Changes to a nanobody directed at rubrerythrin

The target is an archaeal rubrerythrin, possibly a single domain of it: MNIIEILEGAIESEINSKEKYLKLAKGATDPETRAALEQLARDEGNHAQILRDRLTAIRLMQDLGGV

The starting nanobody, numbered sequentially along its chain, is: DVQLVESGGGLVQAGGSLRLSCAASGFTSGPSVMYWGRQAPGKGREWVSGIIVDFGYTAYASSVKGRFTISRDNAKNTLYLQMNNLKPEDTALYYCVKIDLLYDPSTGEYGPFEYWGQGTQVTVSS

Here is the predicted structure of the unmutated complex.
């Protein structure tokens, strides 16, 4: 698996985790538990963004090197 | 604002080595790509080698692969190009470029900001 496929898979995994935490937060009746789950979802979103930035930089490098 | 200053150029015999430095001043957040380009007299610009700053991913033009090594010292914010086994066709003005990739969540796109150094001359005599 090349680096682009690895990063795309990791991004998908982070997004799936984020969505899972948001779903769990909707079911939490305790406000402190709900807030913690919402923070975990934000953390997974931040992880996905870090990976997207890296993927974008790799694609730019490949375009600069062209051939 | 970002400023790039290259150094380390000079006159060298074929087969020799030089190490170029590109000192970056100023700071931007987010991912960035840095690269070396070169321009021989009367010719267009040629991309030589690049690195992704915080990831360490590197790439090289086929004409220099195996002879040149790009590296970066994050503490000094300095990009290097180690050039070995130099050939007369390597004669050029070498310049560094920094591209900051700033993500704009409103558009979903990266707005690249490019910063260019003035270059350092490398002359390889036969």

All structures and effects on binding described here come from a prediction model, and none from measurement in the laboratory.

1. F55Y adds a hydroxyl to the binder's Phe55, a CDR2 residue lying against the target's Arg54 and Ile58. The change is expected to leave binding about as it is. Tyrosine keeps both contacts, so the shared ring probably does the work. The starting design remains the incumbent, the best so far and the basis for the next design.

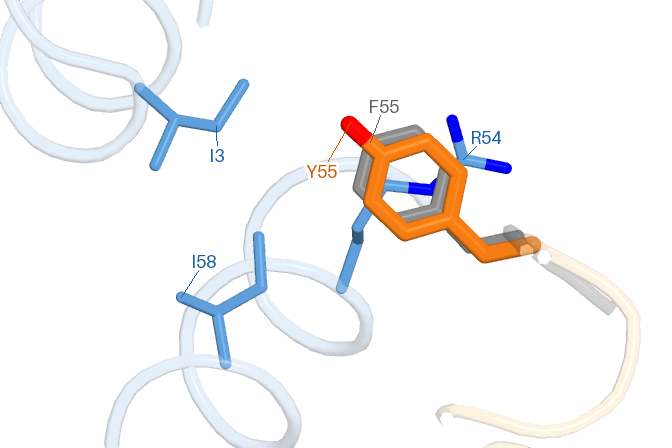
F55Y beside target Ile3, Arg54 and Ile58, with the old side chain gray, the new one orange and target residues blue. The close-ups each come from a single predicted structure, whose polar contacts are dashed; the text follows the consensus of the predictions, so the two can differ.

2. V33A/Y35F/A59G/L101W spans all three binding loops. In CDR1, Val33 meets target Ala57, Leu60 and Met61, and Tyr35 meets Leu64. Ala59 in CDR2 grazes Met61, while Leu101 in CDR3 covers Thr56, Ala57 and Leu60. Predicted engagement of the target wanes sharply, and the variant cannot be placed reliably. Shrinking one side chain and enlarging another may spoil the fit to this largely nonpolar helical face. The incumbent stays.

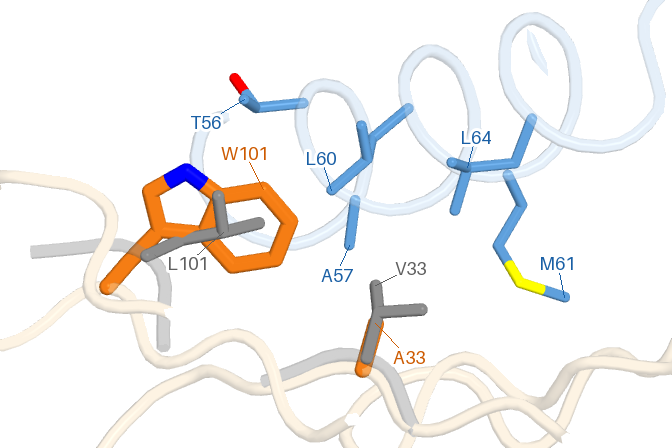
L101W and V33A laid onto the earlier design's pose, with target Thr56, Ala57, Leu60, Met61 and Leu64.

3. V33T/I52L/F55Y/Y110M revisits Val33 and Phe55 and alters two further residues. Ile52 in CDR2 contacts target Ala57, Ile58 and Met61. Tyr110 in CDR3 hydrogen-bonds to target Gln49 and Asp53 and rests against Asp53 and Thr56. These changes leave the nanobody a much weaker predicted binder, with no dependable binding geometry. Since F55Y is tolerated alone, suspicion falls on the polar threonine, the different branching of leucine or the loss of the Tyr110 hydroxyl and ring. None is kept.

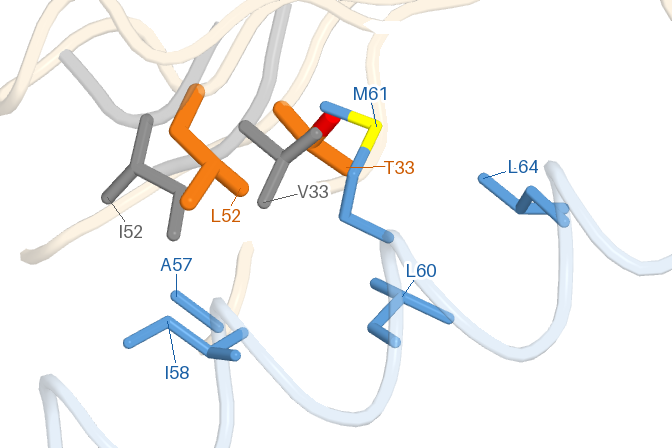
I52L and V33T with target Ala57, Ile58, Leu60, Met61 and Leu64.

4. P112Q replaces a CDR3 proline that has no persistent contact with the target. For this variant, predicted binding improves greatly. Gln112 only brushes target Leu60, which hardly explains so large a gain. Removing proline's backbone constraint may let the loop settle more favorably. The design becomes the incumbent, in which Tyr110 also hydrogen-bonds to the backbone of target Asp53, Tyr103 lies against Gln49, and Ala59 rests on Met61.

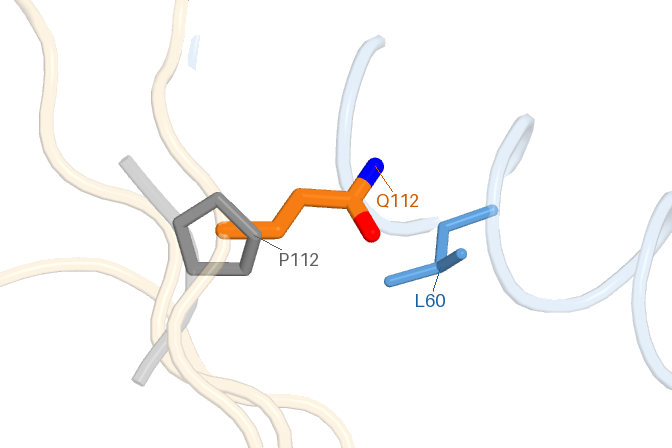
P112Q beside target Leu60.

5. P31V/G50F/F55Y/Y110K changes Pro31, which sits against target Asp53 from CDR1, and Gly50, which skims Met61 from CDR2. It also alters the ring beside Arg54 and Ile58 and the hydrogen-bonding Tyr110. The forecast for this set is that binding goes down steeply, and no trustworthy complex emerges. Lysine could in principle pair with target Asp53, but it lacks tyrosine's flat surface, and phenylalanine may not fit where glycine stood. The incumbent is retained.

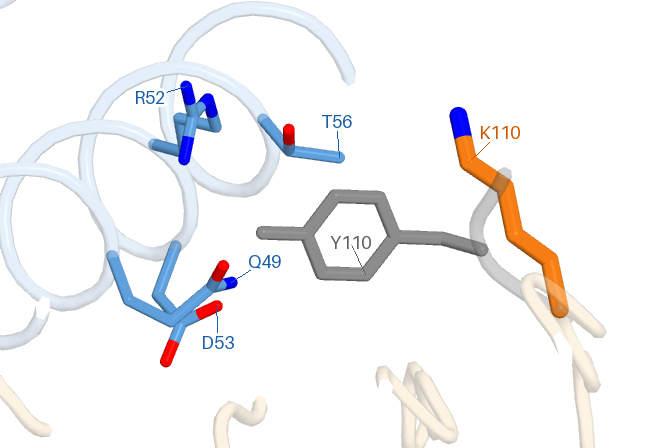
Y110K laid onto the earlier design's pose, with target Gln49, Arg52, Asp53 and Thr56.

6. Y57N/T58L/Y103F/Y110S alters two residues in CDR2 and two in CDR3. Tyr57 covers target Ile58 and Met61, Thr58 is marginally near Met61, Tyr103 meets Gln49, and Tyr110 bonds to Gln49 and Asp53. The set is expected to weaken binding greatly. Asn57 trades its nonpolar contacts for a hydrogen bond to target Arg54, and Ser110 makes no lasting contact. Leu58 and Phe103 touch the target only lightly, and the binder's Phe55 loses target Ile58. Small polar groups apparently cannot replace the two large rings, and the design is dropped.

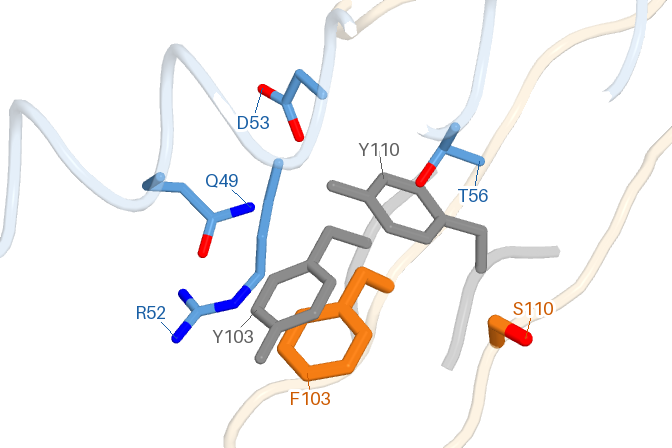
Y110S and Y103F with target Gln49, Arg52, Asp53 and Thr56.

7. Y103F, now alone, removes the hydroxyl from the binder ring that lies against target Gln49. Modelled engagement of the target persists essentially unchanged. Phenylalanine keeps the contact, suggesting that the hydroxyl is dispensable and that this change is not by itself responsible for the loss in design 6. The incumbent keeps Tyr103.

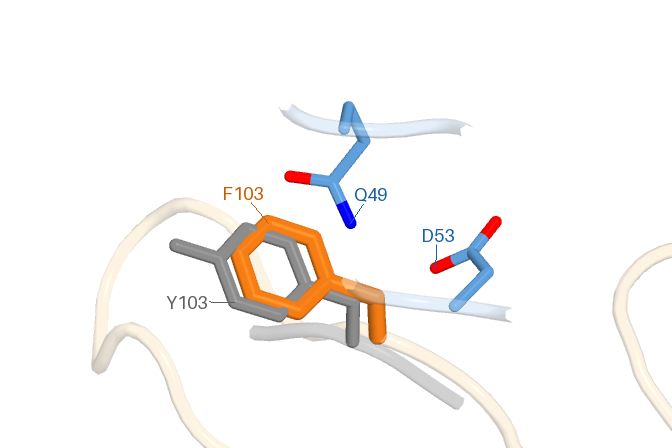
Y103F beside target Gln49 and Asp53.

8. F55Y returns, this time with Gln112 present, at the ring that contacts target Arg54 and Ile58. It leaves the nanobody about an equally good binder in the prediction. Both contacts survive, and the hydroxyl again appears to add little. The change is not adopted.

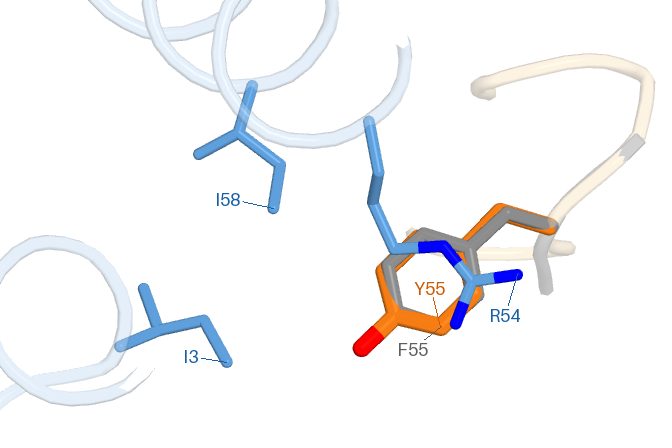
F55Y with target Ile3, Arg54 and Ile58.

9. G50L/A59I/Y103S/Y110R enlarges two small binder residues next to target Met61 and replaces the tyrosines facing Gln49 and Asp53. For this variant, computed binding deteriorates severely, leaving the nanobody's placement uncertain. Crowding near Met61 and the loss of two aromatic surfaces are both plausible causes, and they cannot be separated. The incumbent stands.

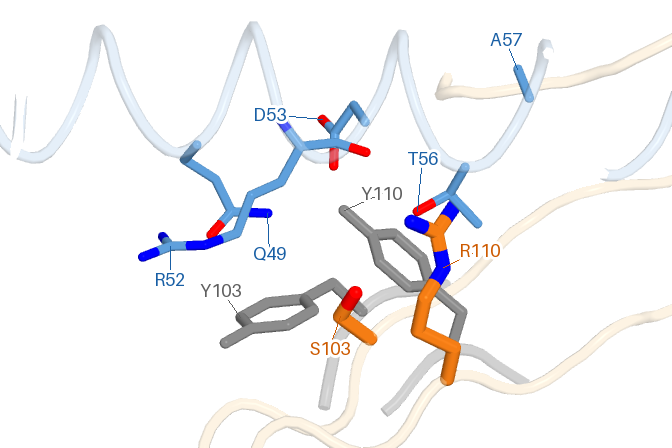
Y110R and Y103S laid onto the earlier design's pose, with target Gln49, Arg52, Asp53, Thr56 and Ala57.

10. Y35A/G50H/T58A/L101E changes the tyrosine on target Leu64, two residues at the fringe of Met61, and the leucine over Thr56, Ala57 and Leu60. The prediction is that binding drops a long way, with no credible arrangement of the two chains. Glutamate would bring a charge onto a mostly nonpolar patch near the target's acidic Asp53, while Ala35 would leave Leu64 less covered. Position 50 also gains bulk again. Nothing is carried forward.

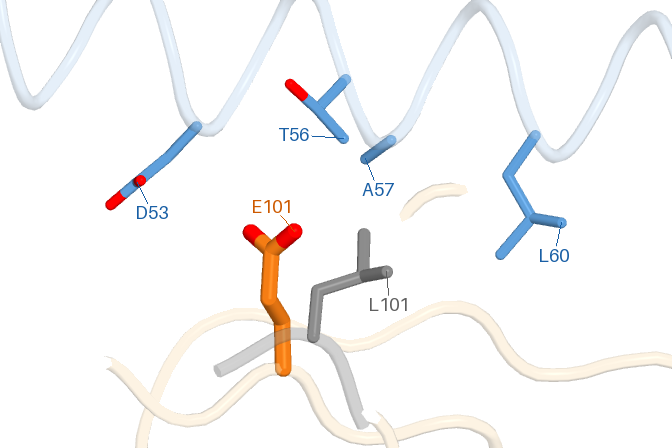
L101E laid onto the earlier design's pose, with target Asp53, Thr56, Ala57 and Leu60.

11. D104N neutralizes a CDR3 aspartate that has no regular partner on the target. It is expected to leave binding much as it is. Asn104 likewise stays clear of the target, so the charge here seems to matter little. The incumbent is unchanged.

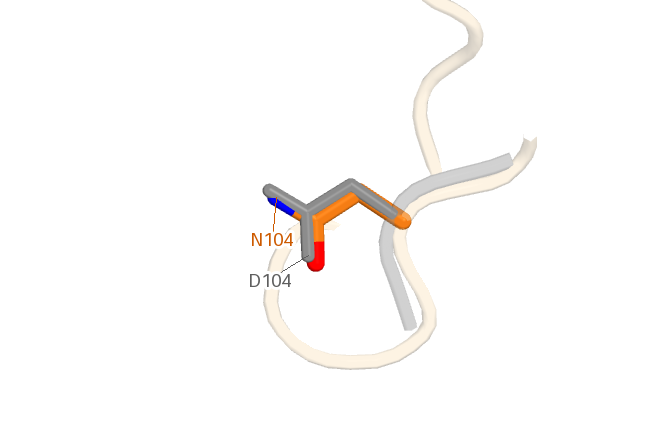
D104N, with no target residue close enough to be drawn.

12. P31R/T58F/Y103W/Y110R places arginines at two binder positions that contact target Asp53. It also enlarges Thr58, at the edge of Met61, and Tyr103, against Gln49. Predicted engagement falls off markedly. Arg110 forms a salt bridge with target Asp53 but lacks the tyrosine's contacts with Gln49 and Thr56. Arg31 reaches Ala57 yet sits close to the like-charged target Arg54. Trp103 loses Gln49, and Phe58 merely grazes Met61. One salt bridge seemingly cannot offset the repulsion and lost contacts, and the design is set aside.

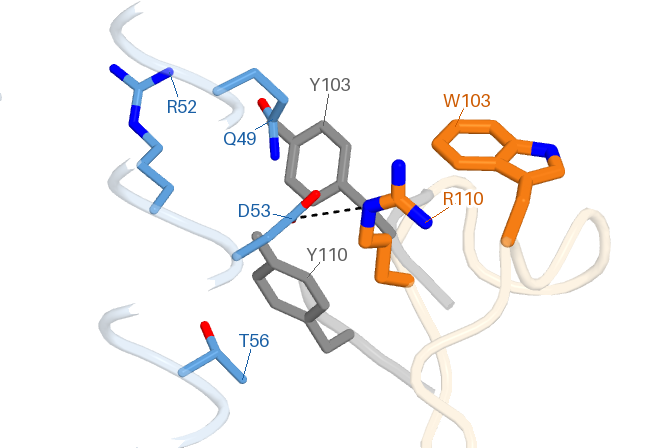
Y110R and Y103W with target Gln49, Arg52, Asp53 and Thr56.

13. F55Y/G56P/A59L/Y103F combines the ring changes beside target Arg54, Ile58 and Gln49 with two more in CDR2. Gly56 has no stable target contact, and Ala59 rests on Met61. The set leaves the nanobody a stronger predicted binder. Leu59 spans target Met61 and Gln62, and the binder's unchanged Tyr57 gains a hydrogen bond to Gln62. Tyr55 keeps Arg54 but loses Ile58, Phe103 keeps Gln49, and Pro56 stays off the target. Because the ring changes are neutral alone, the gain may come from leucine's reach or from proline stiffening the loop, though neither is tested separately. All four changes enter the new incumbent.

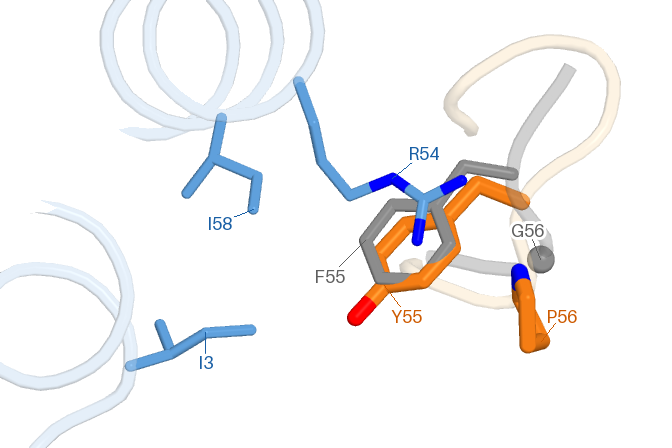
F55Y and G56P with target Ile3, Arg54 and Ile58.

14. I51F/Y57T/L59T/Y110F alters Ile51, which skims target Met61, along with Tyr57 and Leu59, which together cover Ile58, Met61 and Gln62. It also removes the hydroxyl from Tyr110, which in the incumbent hydrogen-bonds to target Gln49, Asp53 and the backbone of Arg52 and Asp53. For this variant, binding is predicted to deteriorate greatly. Phe110 lies against Arg52, Asp53 and Thr56 but forms no hydrogen bonds. Thr57 only brushes Arg54, and Thr59 and Phe51 only brush Met61. Lost bonds and thinner CDR2 coverage probably both contribute. The incumbent holds.

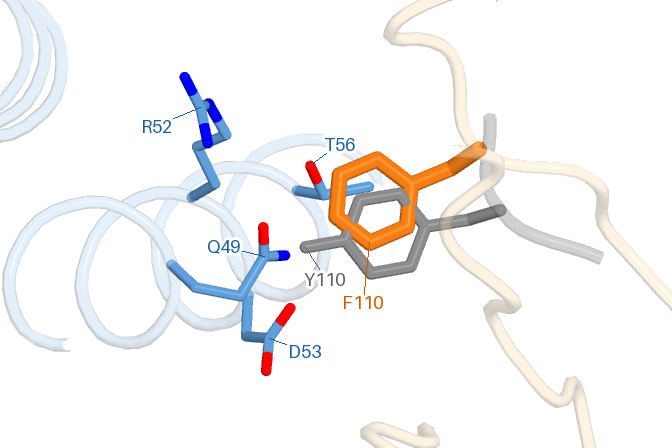
Y110F with target Gln49, Arg52, Asp53 and Thr56.

15. Y35W/Y57P/F103Y/Y110I changes four aromatic binder residues: Tyr35 on target Leu64, Tyr57 on Ile58, Met61 and Gln62, Phe103 on Gln49, and Tyr110 around Asp53. Computed binding goes down heavily, and the model finds no convincing complex. Position 103 has accepted either ring, so likelier causes are tryptophan's bulk or the removal of two tyrosines whose hydrogen bonds proline and isoleucine side chains cannot make. The design is discarded.

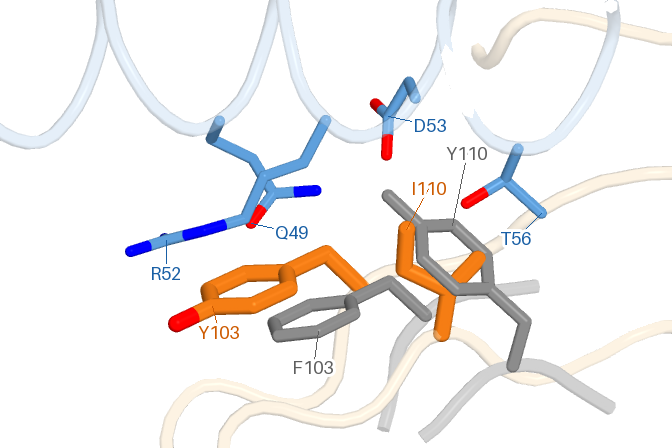
Y110I and F103Y with target Gln49, Arg52, Asp53 and Thr56.

16. P31N/I51F/T58R/F103L changes the binder residues on target Asp53 and Gln49 and two at the margin of Met61. The set is expected to weaken binding. Asn31 and Leu103 keep their partners, Phe51 remains marginal, and Arg58 has no steady contact. The binder's unchanged Ile99 in CDR3 loses target Leu64, hinting at a shift in the nonpolar fit, but the contacts do not reveal which change causes it. The incumbent is kept.

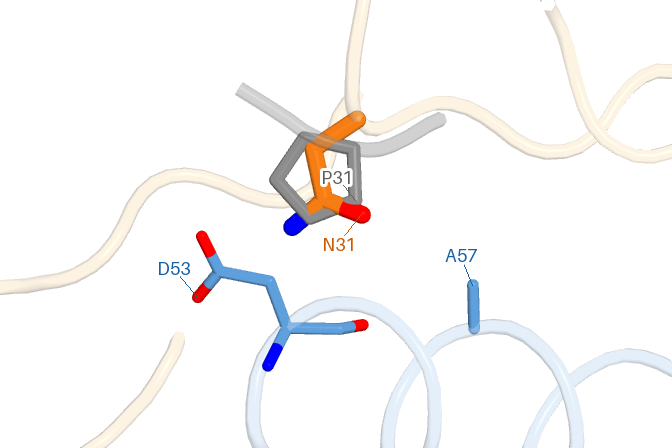
P31N beside target Asp53 and Ala57.

17. P31A/Y55F/L59A/L102V alters Pro31 on target Asp53, Tyr55 on Arg54, Leu59 on Met61 and Gln62, and Leu102, a CDR3 residue without a lasting target contact. Modelled engagement wanes. Ala31 and Phe55 keep their contacts and Val102 gains none, whereas Ala59 loses Gln62 and only just reaches Met61. This agrees with a useful role for Leu59, although the accompanying changes prevent firm attribution. The incumbent remains.

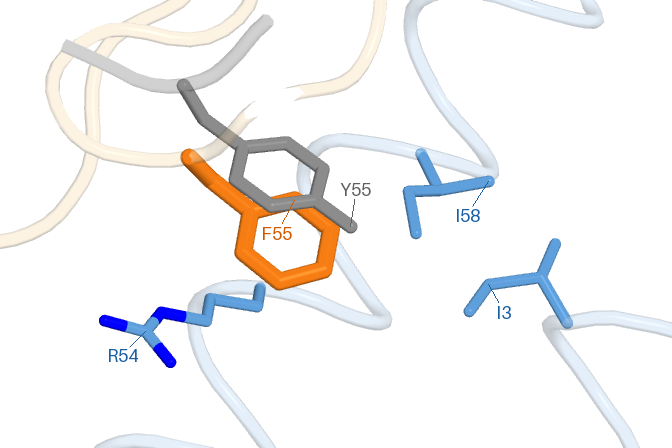
Y55F with target Ile3, Arg54 and Ile58.

Design 13 is the best overall. It carries F55Y/G56P/A59L/Y103F/P112Q and is predicted to bind far better than the starting nanobody, with moderate confidence in its interface. Its sequence is: DVQLVESGGGLVQAGGSLRLSCAASGFTSGPSVMYWGRQAPGKGREWVSGIIVDYPYTLYASSVKGRFTISRDNAKNTLYLQMNNLKPEDTALYYCVKIDLLFDPSTGEYGQFEYWGQGTQVTVSS

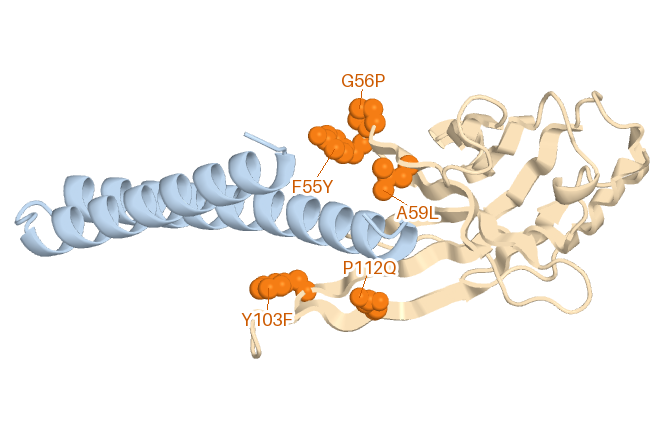
The whole final complex, with the target pale blue, the binder pale orange and side chains that differ from the start as orange spheres.

The predictions favor close nonpolar coverage of the target's helical surface from Thr56 to Gly65. The binder's aliphatic Val33, Ile52, Ile99 and Leu101 cover target Ala57, Ile58, Leu60 and Met61 between them, while Tyr35 and framework Trp47 lie against Leu64. Target Met61 and Gln62 appear to suit a leucine at binder position 59 and a tyrosine at 57, which supplies both a ring and a hydrogen bond.

At the polar end of the site, around target Gln49, Arg52 and Asp53, the predictions favor Tyr110 for the same pairing of ring and hydroxyl. Every design that replaces it fares far worse, though always with other changes present. Binder positions 55 and 103 accept phenylalanine or tyrosine, and Pro31 is best left on Asp53. Glutamine in place of Pro112 gives the one large gain traceable to a single change, despite little direct contact. On the less certain evidence of combined changes, the predictions disfavor bulk at position 50, small replacements for Tyr57, charge or altered size on the nonpolar patch, and a positive side chain at 31 beside the target's Arg54.